# Side-chain choices in an antibody Fv against acylphosphatase

A site that mixes glycine-rich loops, aromatic rings and charges of both signs poses a chemical problem: a binder must cover its nonpolar surface while compensating the polar groups that lose their water. The target here, an acylphosphatase from Eubacteriales, presented such a site to an antibody Fv.

Target sequence: MSEIIRVHLNFKGYVQGVGFRYTAYHTAIMYGLTGWVKNEWNGSVTVEAQGNPAAIDMFIQKVKDGRFIEVLDMTKATIPLEDESSFQIRY

Starting design: VH: EVQLVESGGGLVQPGGSLRLSCAASGFTYDDDSMHWVRQAPGKGLEWVARITLKGGYTRYADSVKGRFTISADTSKNTAYLQMNSLRAEDTAVYYCSRIDSSSPSGMEVWGQGTLVTVSS VL: DIQMTQSPSSLSASVGDRVTITCRASQDVDIYLAWYQQKPGKAPKLLIYSADTLQSGVPSRFSGSRSGTDFTLTISSLQPEDFATYYCQQEKSSRVTFGQGTKVEIK

The two are predicted to dock like this:
């Protein structure tokens, strides 16, 4: 229950211009996650999220269920922890 | 702060074509979608079409699908509605509005509308 | 498409009356429901978003509520300037839909 991991997520599909970054921001705060979200030039969205593994899984489901969002493909990889206190939208 | 101005309305014969413009002034955001909403004389509001400004994802009401095309030029902060094969029932005031896809804020900003009349 | 059914289609009320307009969605729209006021010859004006959140600059006599797929717009004490047509609108779907409107006449 106190386990903390960090993941790199990449979401492909109808994910830009549909409120993905703001959905991710608010969802991460709801579940106590730190990290960031960014639109990529290739039309995908990248998230790095850090926190409890169950909270990360709930975050993924919540953003996939977001209004107007259609995730067609997603990748997930565990990455090294960072010393962070917030979740940020990167531009 | 954001203002929307529609233009391009007018009188056109059935079967004709018309292109509407919706120019945004002020600041617009990546996650905005632009919408066309029409209102026939004495009738209620009818949603027509939407485009996301980022990604260009479109949706259409069934009544116009295949005849109308929504597009956007983000360098000009302008959305367009190309209306082909016009019918008398397309006669309406056409409004543009926007929705912020990141927030359930409703259609906060509306233009004043442009009248399209389809008549012989 | 998500159908939005408003009732009543029209009503007459006196200044000071409490007015209630209802809107039923054909399927769940969560909180993604807005209310608009439209006066003749004018564009619609947003009153309420997120089912119950009052837009900035809108008088506090307007309020919204939700019970499942049933939504209510209430004007607690009708004023002369509230003579207008009111529309509900869902924005849950990328295919937005409006209710058919409720005309409020002041008598």
């Amino acid at each position: 229950m106190s386990e903390i991991i960090r993941v790199h997520l990449n979401f492909k599909g109808y994910v830009q211009g549909v409120g993905f970054r703001y959905t991710a921001y608010h969802t991460a705060i709801m579940y106590g996650l730190t990290g960031w979200v960014k639109n990529e030039w290739n039309g995908s969205v990248t998230v790095e999220a850090q926190g409890n593994p169950a909270a990360i899984d709930m975050f993924i489901q919540k953003v996939k269920d977001g209004r107007f969002i259609e995730v067609l493909d997603m990748t997930k990889a565990t990455i090294p922890l960072e010393d962070e206190s917030s979740f940020q939208i990167r531009y | 702060e954001v203002q929307l101005v529609e233009s391009g309305g007018g009188l056109v014969q059935p079967g004709g074509s018309l292109r509407l413009s919706c120019a945004a002034s002020g600041f617009t955001y990546d996650d905005d979608s632009m919408h066309w909403v029409r209102q026939a004389p004495g009738k209620g509001l009818e949603w027509v079409a939407r485009i996301t400004l980022k990604g260009g994802y479109t949706r259409y009401a069934d009544s116009v699908k295949g005849r109308f095309t929504i597009s956007a030029d983000t360098s000009k902060n302008t959305a367009y509605l190309q209306m082909n094969s016009l019918r008398a029932e397309d006669t309406a005031v056409y409004y543009c509005s926007r929705i912020d896809s990141s927030s359930p804020s409703g259609m906060e900003v509306w233009g004043q509308g442009t009248l399209v009349t389809v008549s012989s | 498409d998500i159908q939005m059914t408003q009732s009543p289609s029209s009503l007459s009320a006196s200044v000071g009356d409490r007015v209630t307009i209802t809107c039923r969605a054909s399927q769940d729209v969560d909180i993604y429901l807005a209310w608009y006021q439209q006066k003749p010859g004018k564009a619609p004006k947003l009153l309420i978003y997120s089912a119950d959140t009052l837009q900035s600059g809108v008088p506090s006599r307007f309020s919204g509520s939700r019970s499942g797929t049933d939504f209510t717009l209430t004007i607690s004490s009708l004023q002369p300037e509230d003579f207008a047509t009111y529309y509900c609108q869902q924005e849950k779907s990328s295919r937005v839909t409006f209710g058919q409107g409720t005309k409020v006449e002041i008598k």

All structures and binding outcomes were computed with a model rather than measured. Numbering is sequential along each chain. Each trial changed the best design so far, called the reference, and was compared with it.

Trial 1. The change was S to K at light-chain position 94, in CDR-L3, where serine rested against target F68. Swapped into the reference, it was predicted to impair binding and was dropped. The variant could not be placed reliably on the target, leaving the cause unclear.

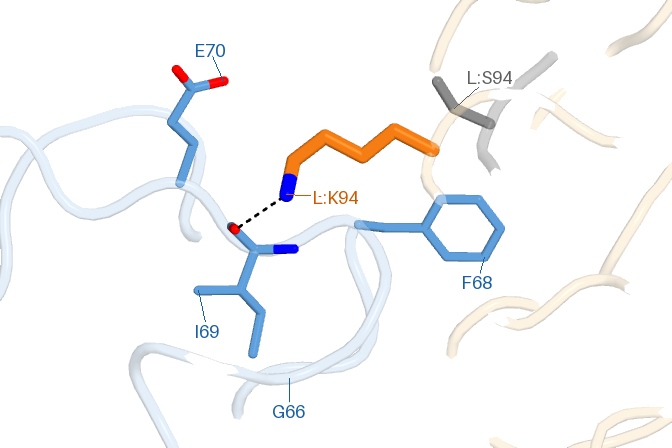
S to K at light-chain position 94, old side chain gray and new orange, with target F68, I69 and E70 in blue. Here and below, any dashes link polar atoms that lie close in one sampled model; the discussion ignores those that don't recur across predictions.

Trial 2. K to W at light-chain position 92 replaced a CDR-L3 lysine that grazed target R67 and F68. In the modelled complex, this reduced affinity, so lysine stayed. No dependable pose emerged, though the bulky ring may have been hard to accommodate.

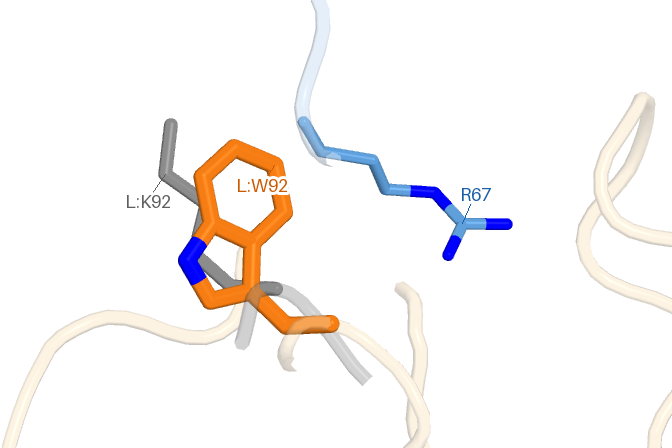
K to W at light-chain position 92, beside target R67.

Trial 3. S to R at heavy-chain position 101 altered a CDR-H3 serine nestled against target V18 and F68. The prediction was poorer binding, and the change was discarded. Its geometry was uncertain, but a long, charged side chain plausibly fitted badly against these nonpolar neighbours.

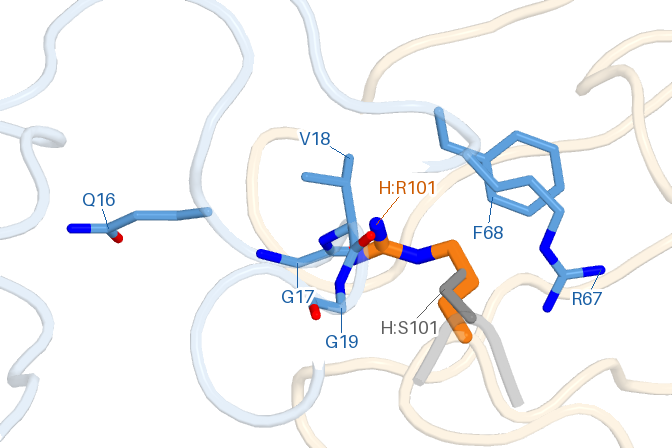
S to R at heavy-chain position 101, overlaid on the earlier pose with target V18 and F68.

Trial 4. G to P at heavy-chain position 106 involved a CDR-H3 residue with no lasting target contact. The change boosted predicted binding and entered the reference. Proline made no steady contact either, and packing was lost between heavy-chain Y57 and target V18, and between light-chain S94 and target F68. The contacts did not explain the gain; proline may have stiffened the loop in a useful shape.

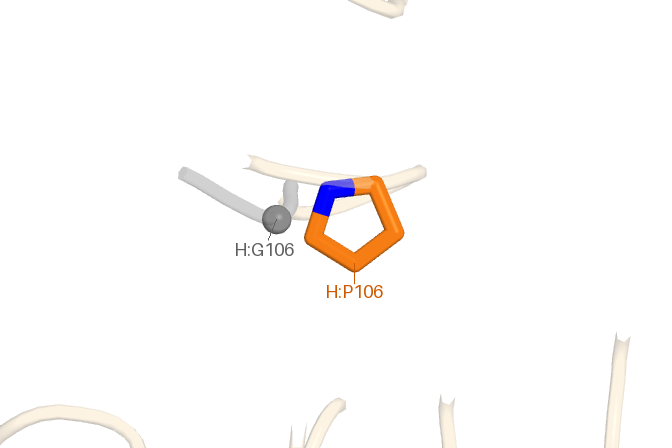
G to P at heavy-chain position 106, with no target residue near enough to draw.

Trial 5. D to P at heavy-chain position 100 came with S to N at heavy-chain position 105; both original CDR-H3 residues brushed target R67. The pair lowered computed affinity and was dropped. With no reliable pose and neither change tested alone, the loss could not be assigned.

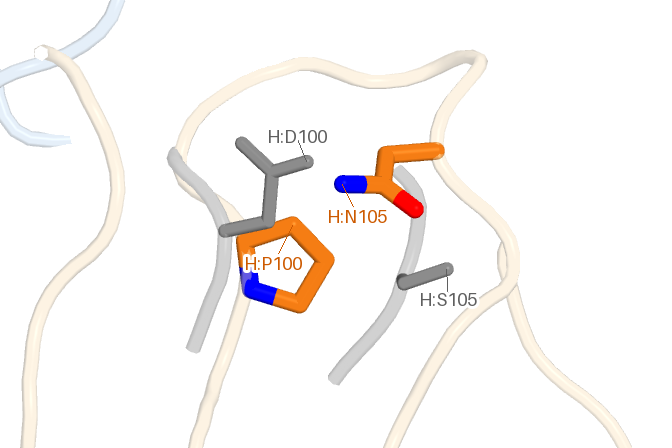
D to P at heavy-chain position 100 and S to N at 105, with no target residue in drawing range.

Trial 6. Y to E at heavy-chain position 57 replaced a CDR-H2 ring lying against target Y14. The modelled result was weaker binding, so tyrosine remained. The new contacts were unresolved, but a carboxylate was probably a poor substitute for aromatic packing.

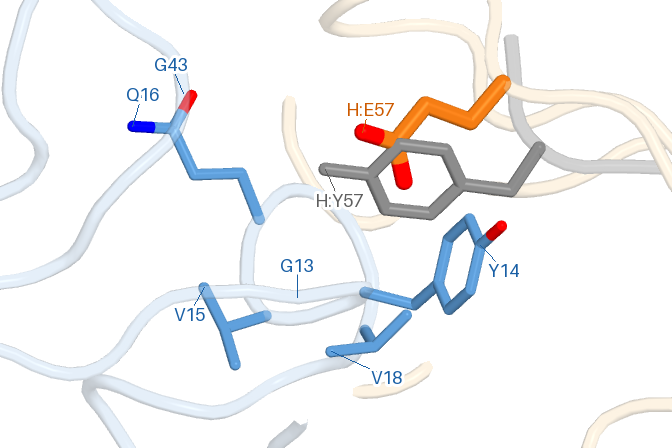
Y to E at heavy-chain position 57, near target Y14 and V18.

Trial 7. K to Y at light-chain position 92 replaced a lysine that now hydrogen-bonded to the backbone of target D65. Placed in the reference, it severely impaired predicted binding and was rejected. As with tryptophan, no trustworthy pose emerged, suggesting that flexible lysine suited this spot better than an aromatic ring.

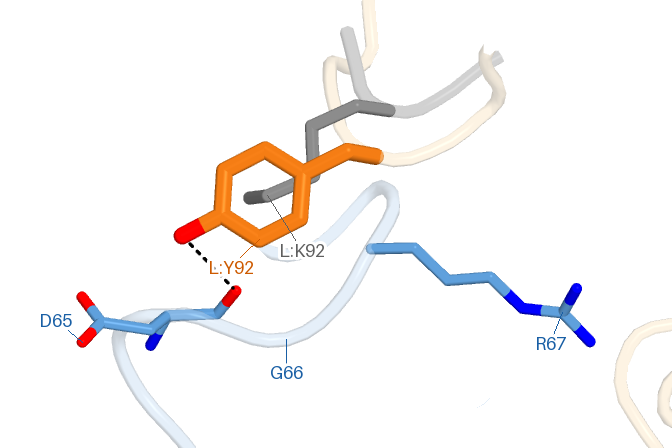
K to Y at light-chain position 92, with target D65, G66 and R67.

Trial 8. D to E at heavy-chain position 30 (CDR-H1) accompanied G to R at heavy-chain position 55 (CDR-H2). The aspartate had formed a salt bridge with target R21, while the glycine had no stable contact. The pair enhanced modelled affinity and was carried forward. Glutamate kept the bridge and hydrogen-bonded to target N39, and arginine lay against target Q16. Elsewhere, heavy-chain Y57 regained target V18, and light-chain D30 formed a salt bridge with target K62. Longer reach may have helped, but neither change was isolated.

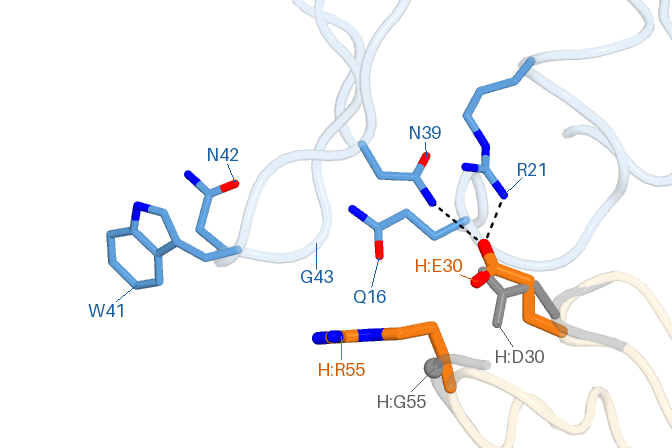
D to E at heavy-chain position 30 and G to R at 55, with target Q16, R21 and N39.

Trial 9. E to S at light-chain position 91 replaced a CDR-L3 glutamate that touched target R67 and F68 and formed a salt bridge with that arginine. The prediction was improved binding, and serine was kept. It hydrogen-bonded to target R67 through both backbone and side chain. A small hydroxyl perhaps engaged the arginine without the cost of stripping water from a carboxylate.

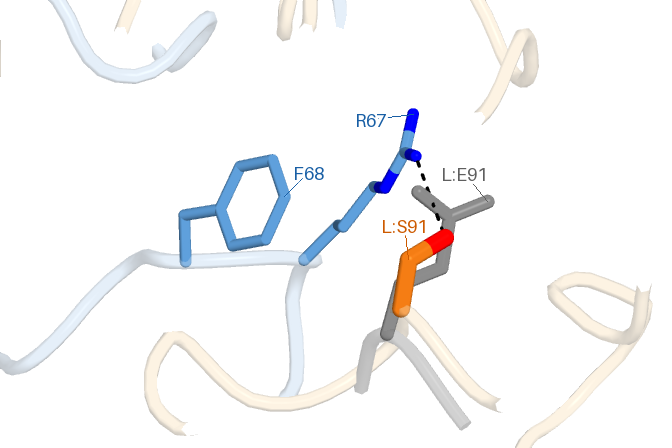
E to S at light-chain position 91, beside target R67 and F68.

Trial 10. S to K at light-chain position 94 returned, with serine now hydrogen-bonded to target E70. In this reference too, it weakened computed binding and was dropped. Lysine lay against target F68 and E70 and bonded to the backbone of target I69, but formed no salt bridge. Both attempts suggested a preference for a short side chain.

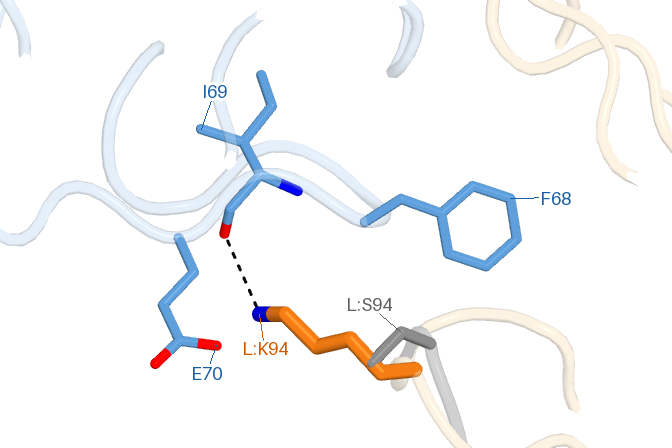
S to K at light-chain position 94, with target F68, I69 and E70.

Trial 11. Y to R at heavy-chain position 57 replaced the ring now touching target Y14 and V18. Modelled affinity fell sharply, and tyrosine stayed. Arginine retained only target Y14, while light-chain S94 lost its bond to target E70. Charges of either sign apparently suited this largely nonpolar patch poorly.

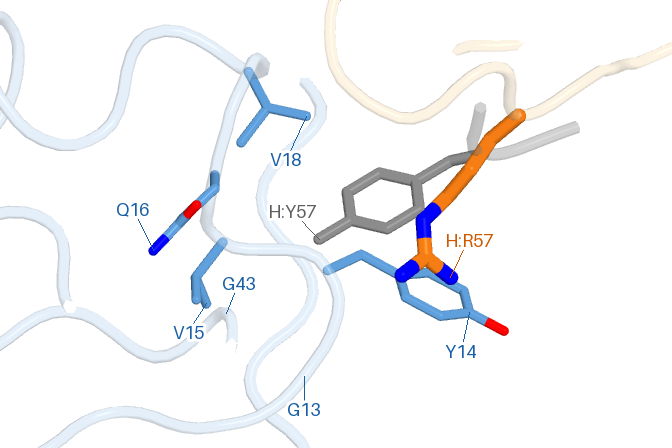
Y to R at heavy-chain position 57, near target Y14 and V18.

Trial 12. D to L at heavy-chain position 31 altered a CDR-H1 aspartate that touched target G17 and hydrogen-bonded to the backbone of target V18 and G19. The prediction was far poorer binding, and the change was rejected. Leucine kept the packing but lost the bonds, and heavy-chain S102 lost contact with target Y22. The target loop's backbone NH groups probably favored an acceptor, which a hydrocarbon cannot supply.

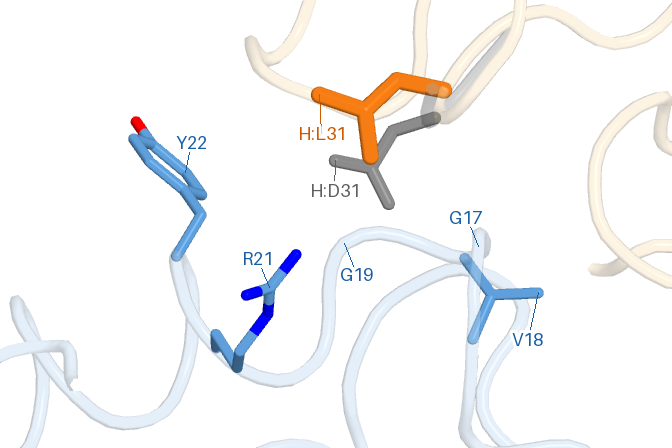
D to L at heavy-chain position 31, with target G17, V18 and G19.

Trial 13. R to K at heavy-chain position 59 exchanged a CDR-H2 arginine that touched target Y14 and formed a salt bridge with target E70. The swap left predicted binding about the same, and the reference stood. Lysine kept only the bridge, suggesting that charge mattered more than packing here.

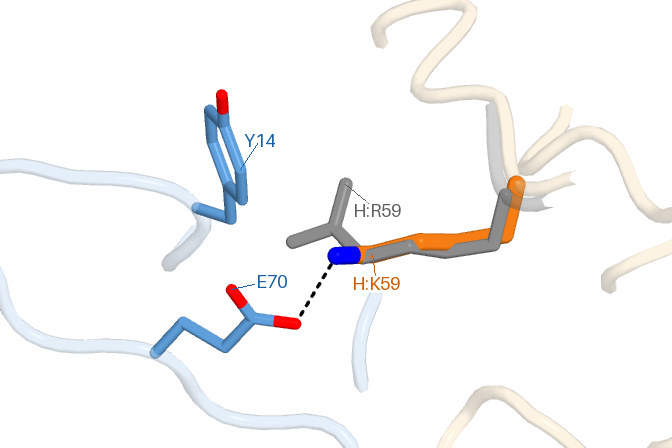
R to K at heavy-chain position 59, with target Y14 and E70.

Trial 14. K to L at heavy-chain position 54 replaced a CDR-H2 lysine resting on target Q16 and G17. The variant enhanced computed affinity and became the reference. Leucine covered the same residues, perhaps providing that packing without holding an unpaired charge at the interface.

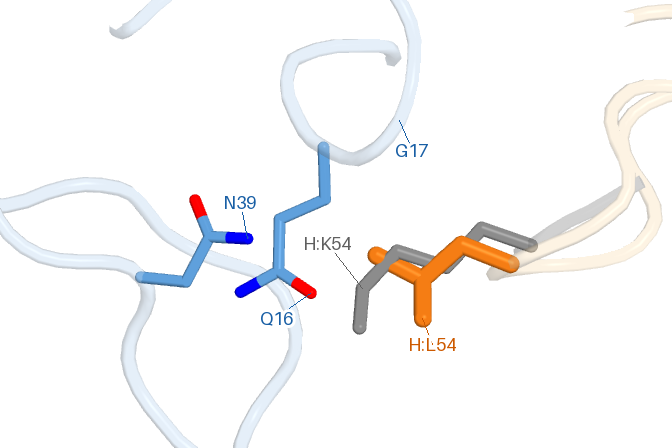
K to L at heavy-chain position 54, beside target Q16 and G17.

Trial 15. In CDR-L1, D to N at light-chain position 30 came with Y to R at light-chain position 32. The aspartate had skimmed target K62, and the tyrosine had leaned on target R67. The modelled result was much weaker binding, and both were discarded. Asparagine hydrogen-bonded to target D65, while arginine bonded to that residue's backbone and touched target G66 and R67. Despite some new heavy-chain contacts, light-chain S91 lost its bonds to target R67, and heavy-chain S101 lost target F68. Adjacent positive charges may have disturbed the region, though neither change was tested alone.

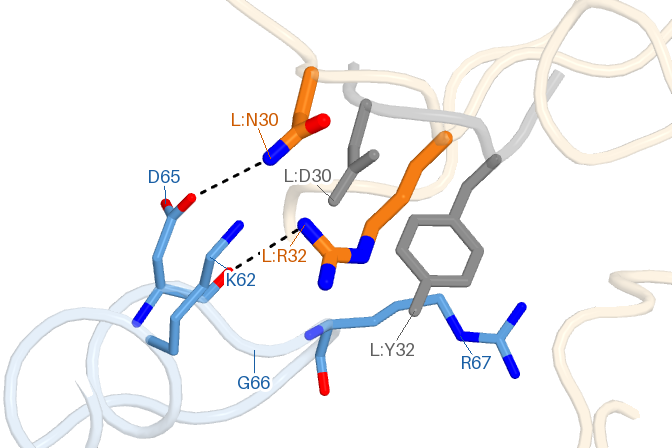
D to N at light-chain position 30 and Y to R at 32, with target K62, D65 and R67.

Trial 16. Y to V at heavy-chain position 57 again replaced the ring against target Y14 and V18. Introduced into the reference, it impaired predicted binding and was dropped. Valine reached only target Y14, and among other shifts, light-chain S91 lost its side-chain bond to target R67. Nonpolar character alone seemed insufficient without tyrosine's broad ring.

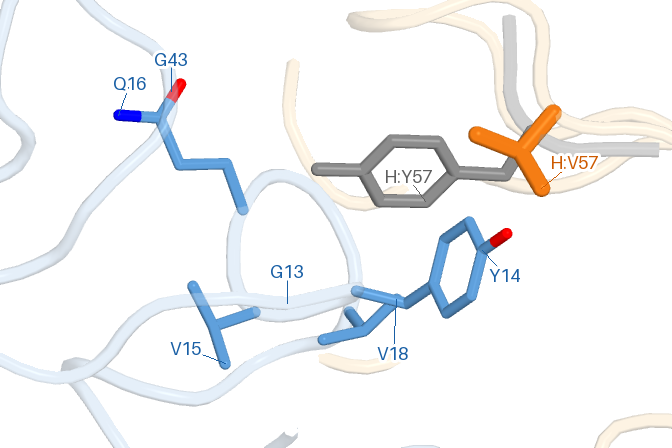
Y to V at heavy-chain position 57, near target Y14 and V18.

Trial 17. P to D at heavy-chain position 104 altered a CDR-H3 proline in glancing contact with target Y22 and R67. The variant was roughly affinity-neutral in the model, so proline stayed. Aspartate hydrogen-bonded to target Y22 while heavy-chain S102 lost its packing there, possibly an even trade.

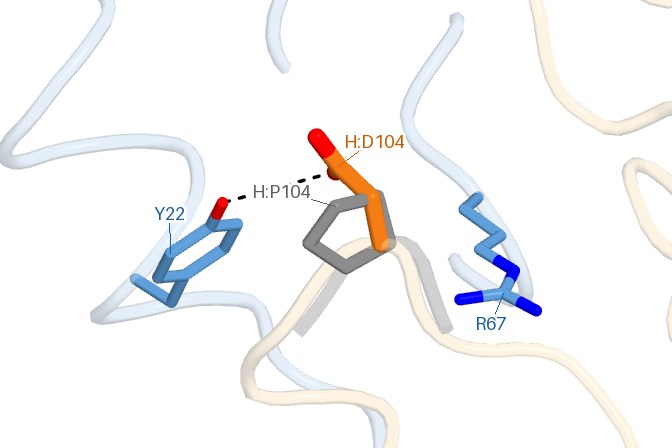
P to D at heavy-chain position 104, with target Y22 and R67.

The best design overall came from trial 14. It carried heavy-chain E30, L54, R55 and P106 with light-chain S91. It was predicted to bind far better than the start, with moderate confidence in its interface.

Final design: VH: EVQLVESGGGLVQPGGSLRLSCAASGFTYEDDSMHWVRQAPGKGLEWVARITLLRGYTRYADSVKGRFTISADTSKNTAYLQMNSLRAEDTAVYYCSRIDSSSPSPMEVWGQGTLVTVSS VL: DIQMTQSPSSLSASVGDRVTITCRASQDVDIYLAWYQQKPGKAPKLLIYSADTLQSGVPSRFSGSRSGTDFTLTISSLQPEDFATYYCQQSKSSRVTFGQGTKVEIK

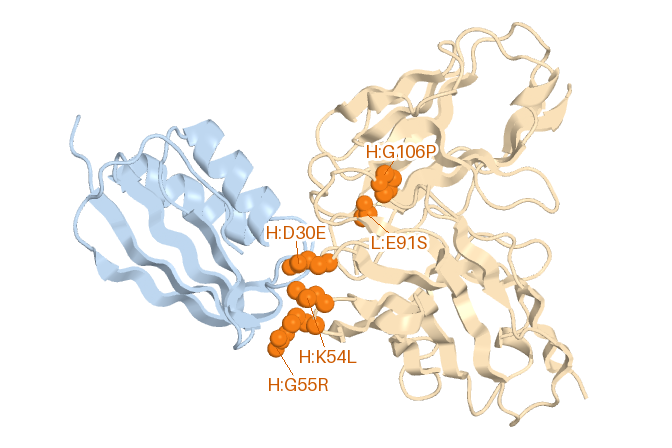
The final complex, with the target pale blue, the binder pale orange and side chains differing from the start as orange spheres.

Around target residues 14 to 21, the predictions favored a carboxylate at heavy-chain 31 to meet the loop backbone, tyrosine at heavy-chain 57 to span target Y14 and V18, and nonpolar leucine at heavy-chain 54. Heavy-chain E30 and R55 were favored as a pair.

Around target R67 and F68, they favored small serines at light-chain 91 and heavy-chain 101, lysine at light-chain 92 and, less certainly, tyrosine at light-chain 32. CDR-H3 also held target R67 through its backbone, and fared better with proline at heavy-chain 106. Target E70 was served by serine at light-chain 94 and either arginine or lysine at heavy-chain 59.

The predictions disfavored a hydrocarbon at heavy-chain 31, loss of the ring at heavy-chain 57, aromatics at light-chain 92, and long cations at light-chain 94 or heavy-chain 101. Added contacts alone were an unreliable guide, since what a change displaced often seemed to matter as much.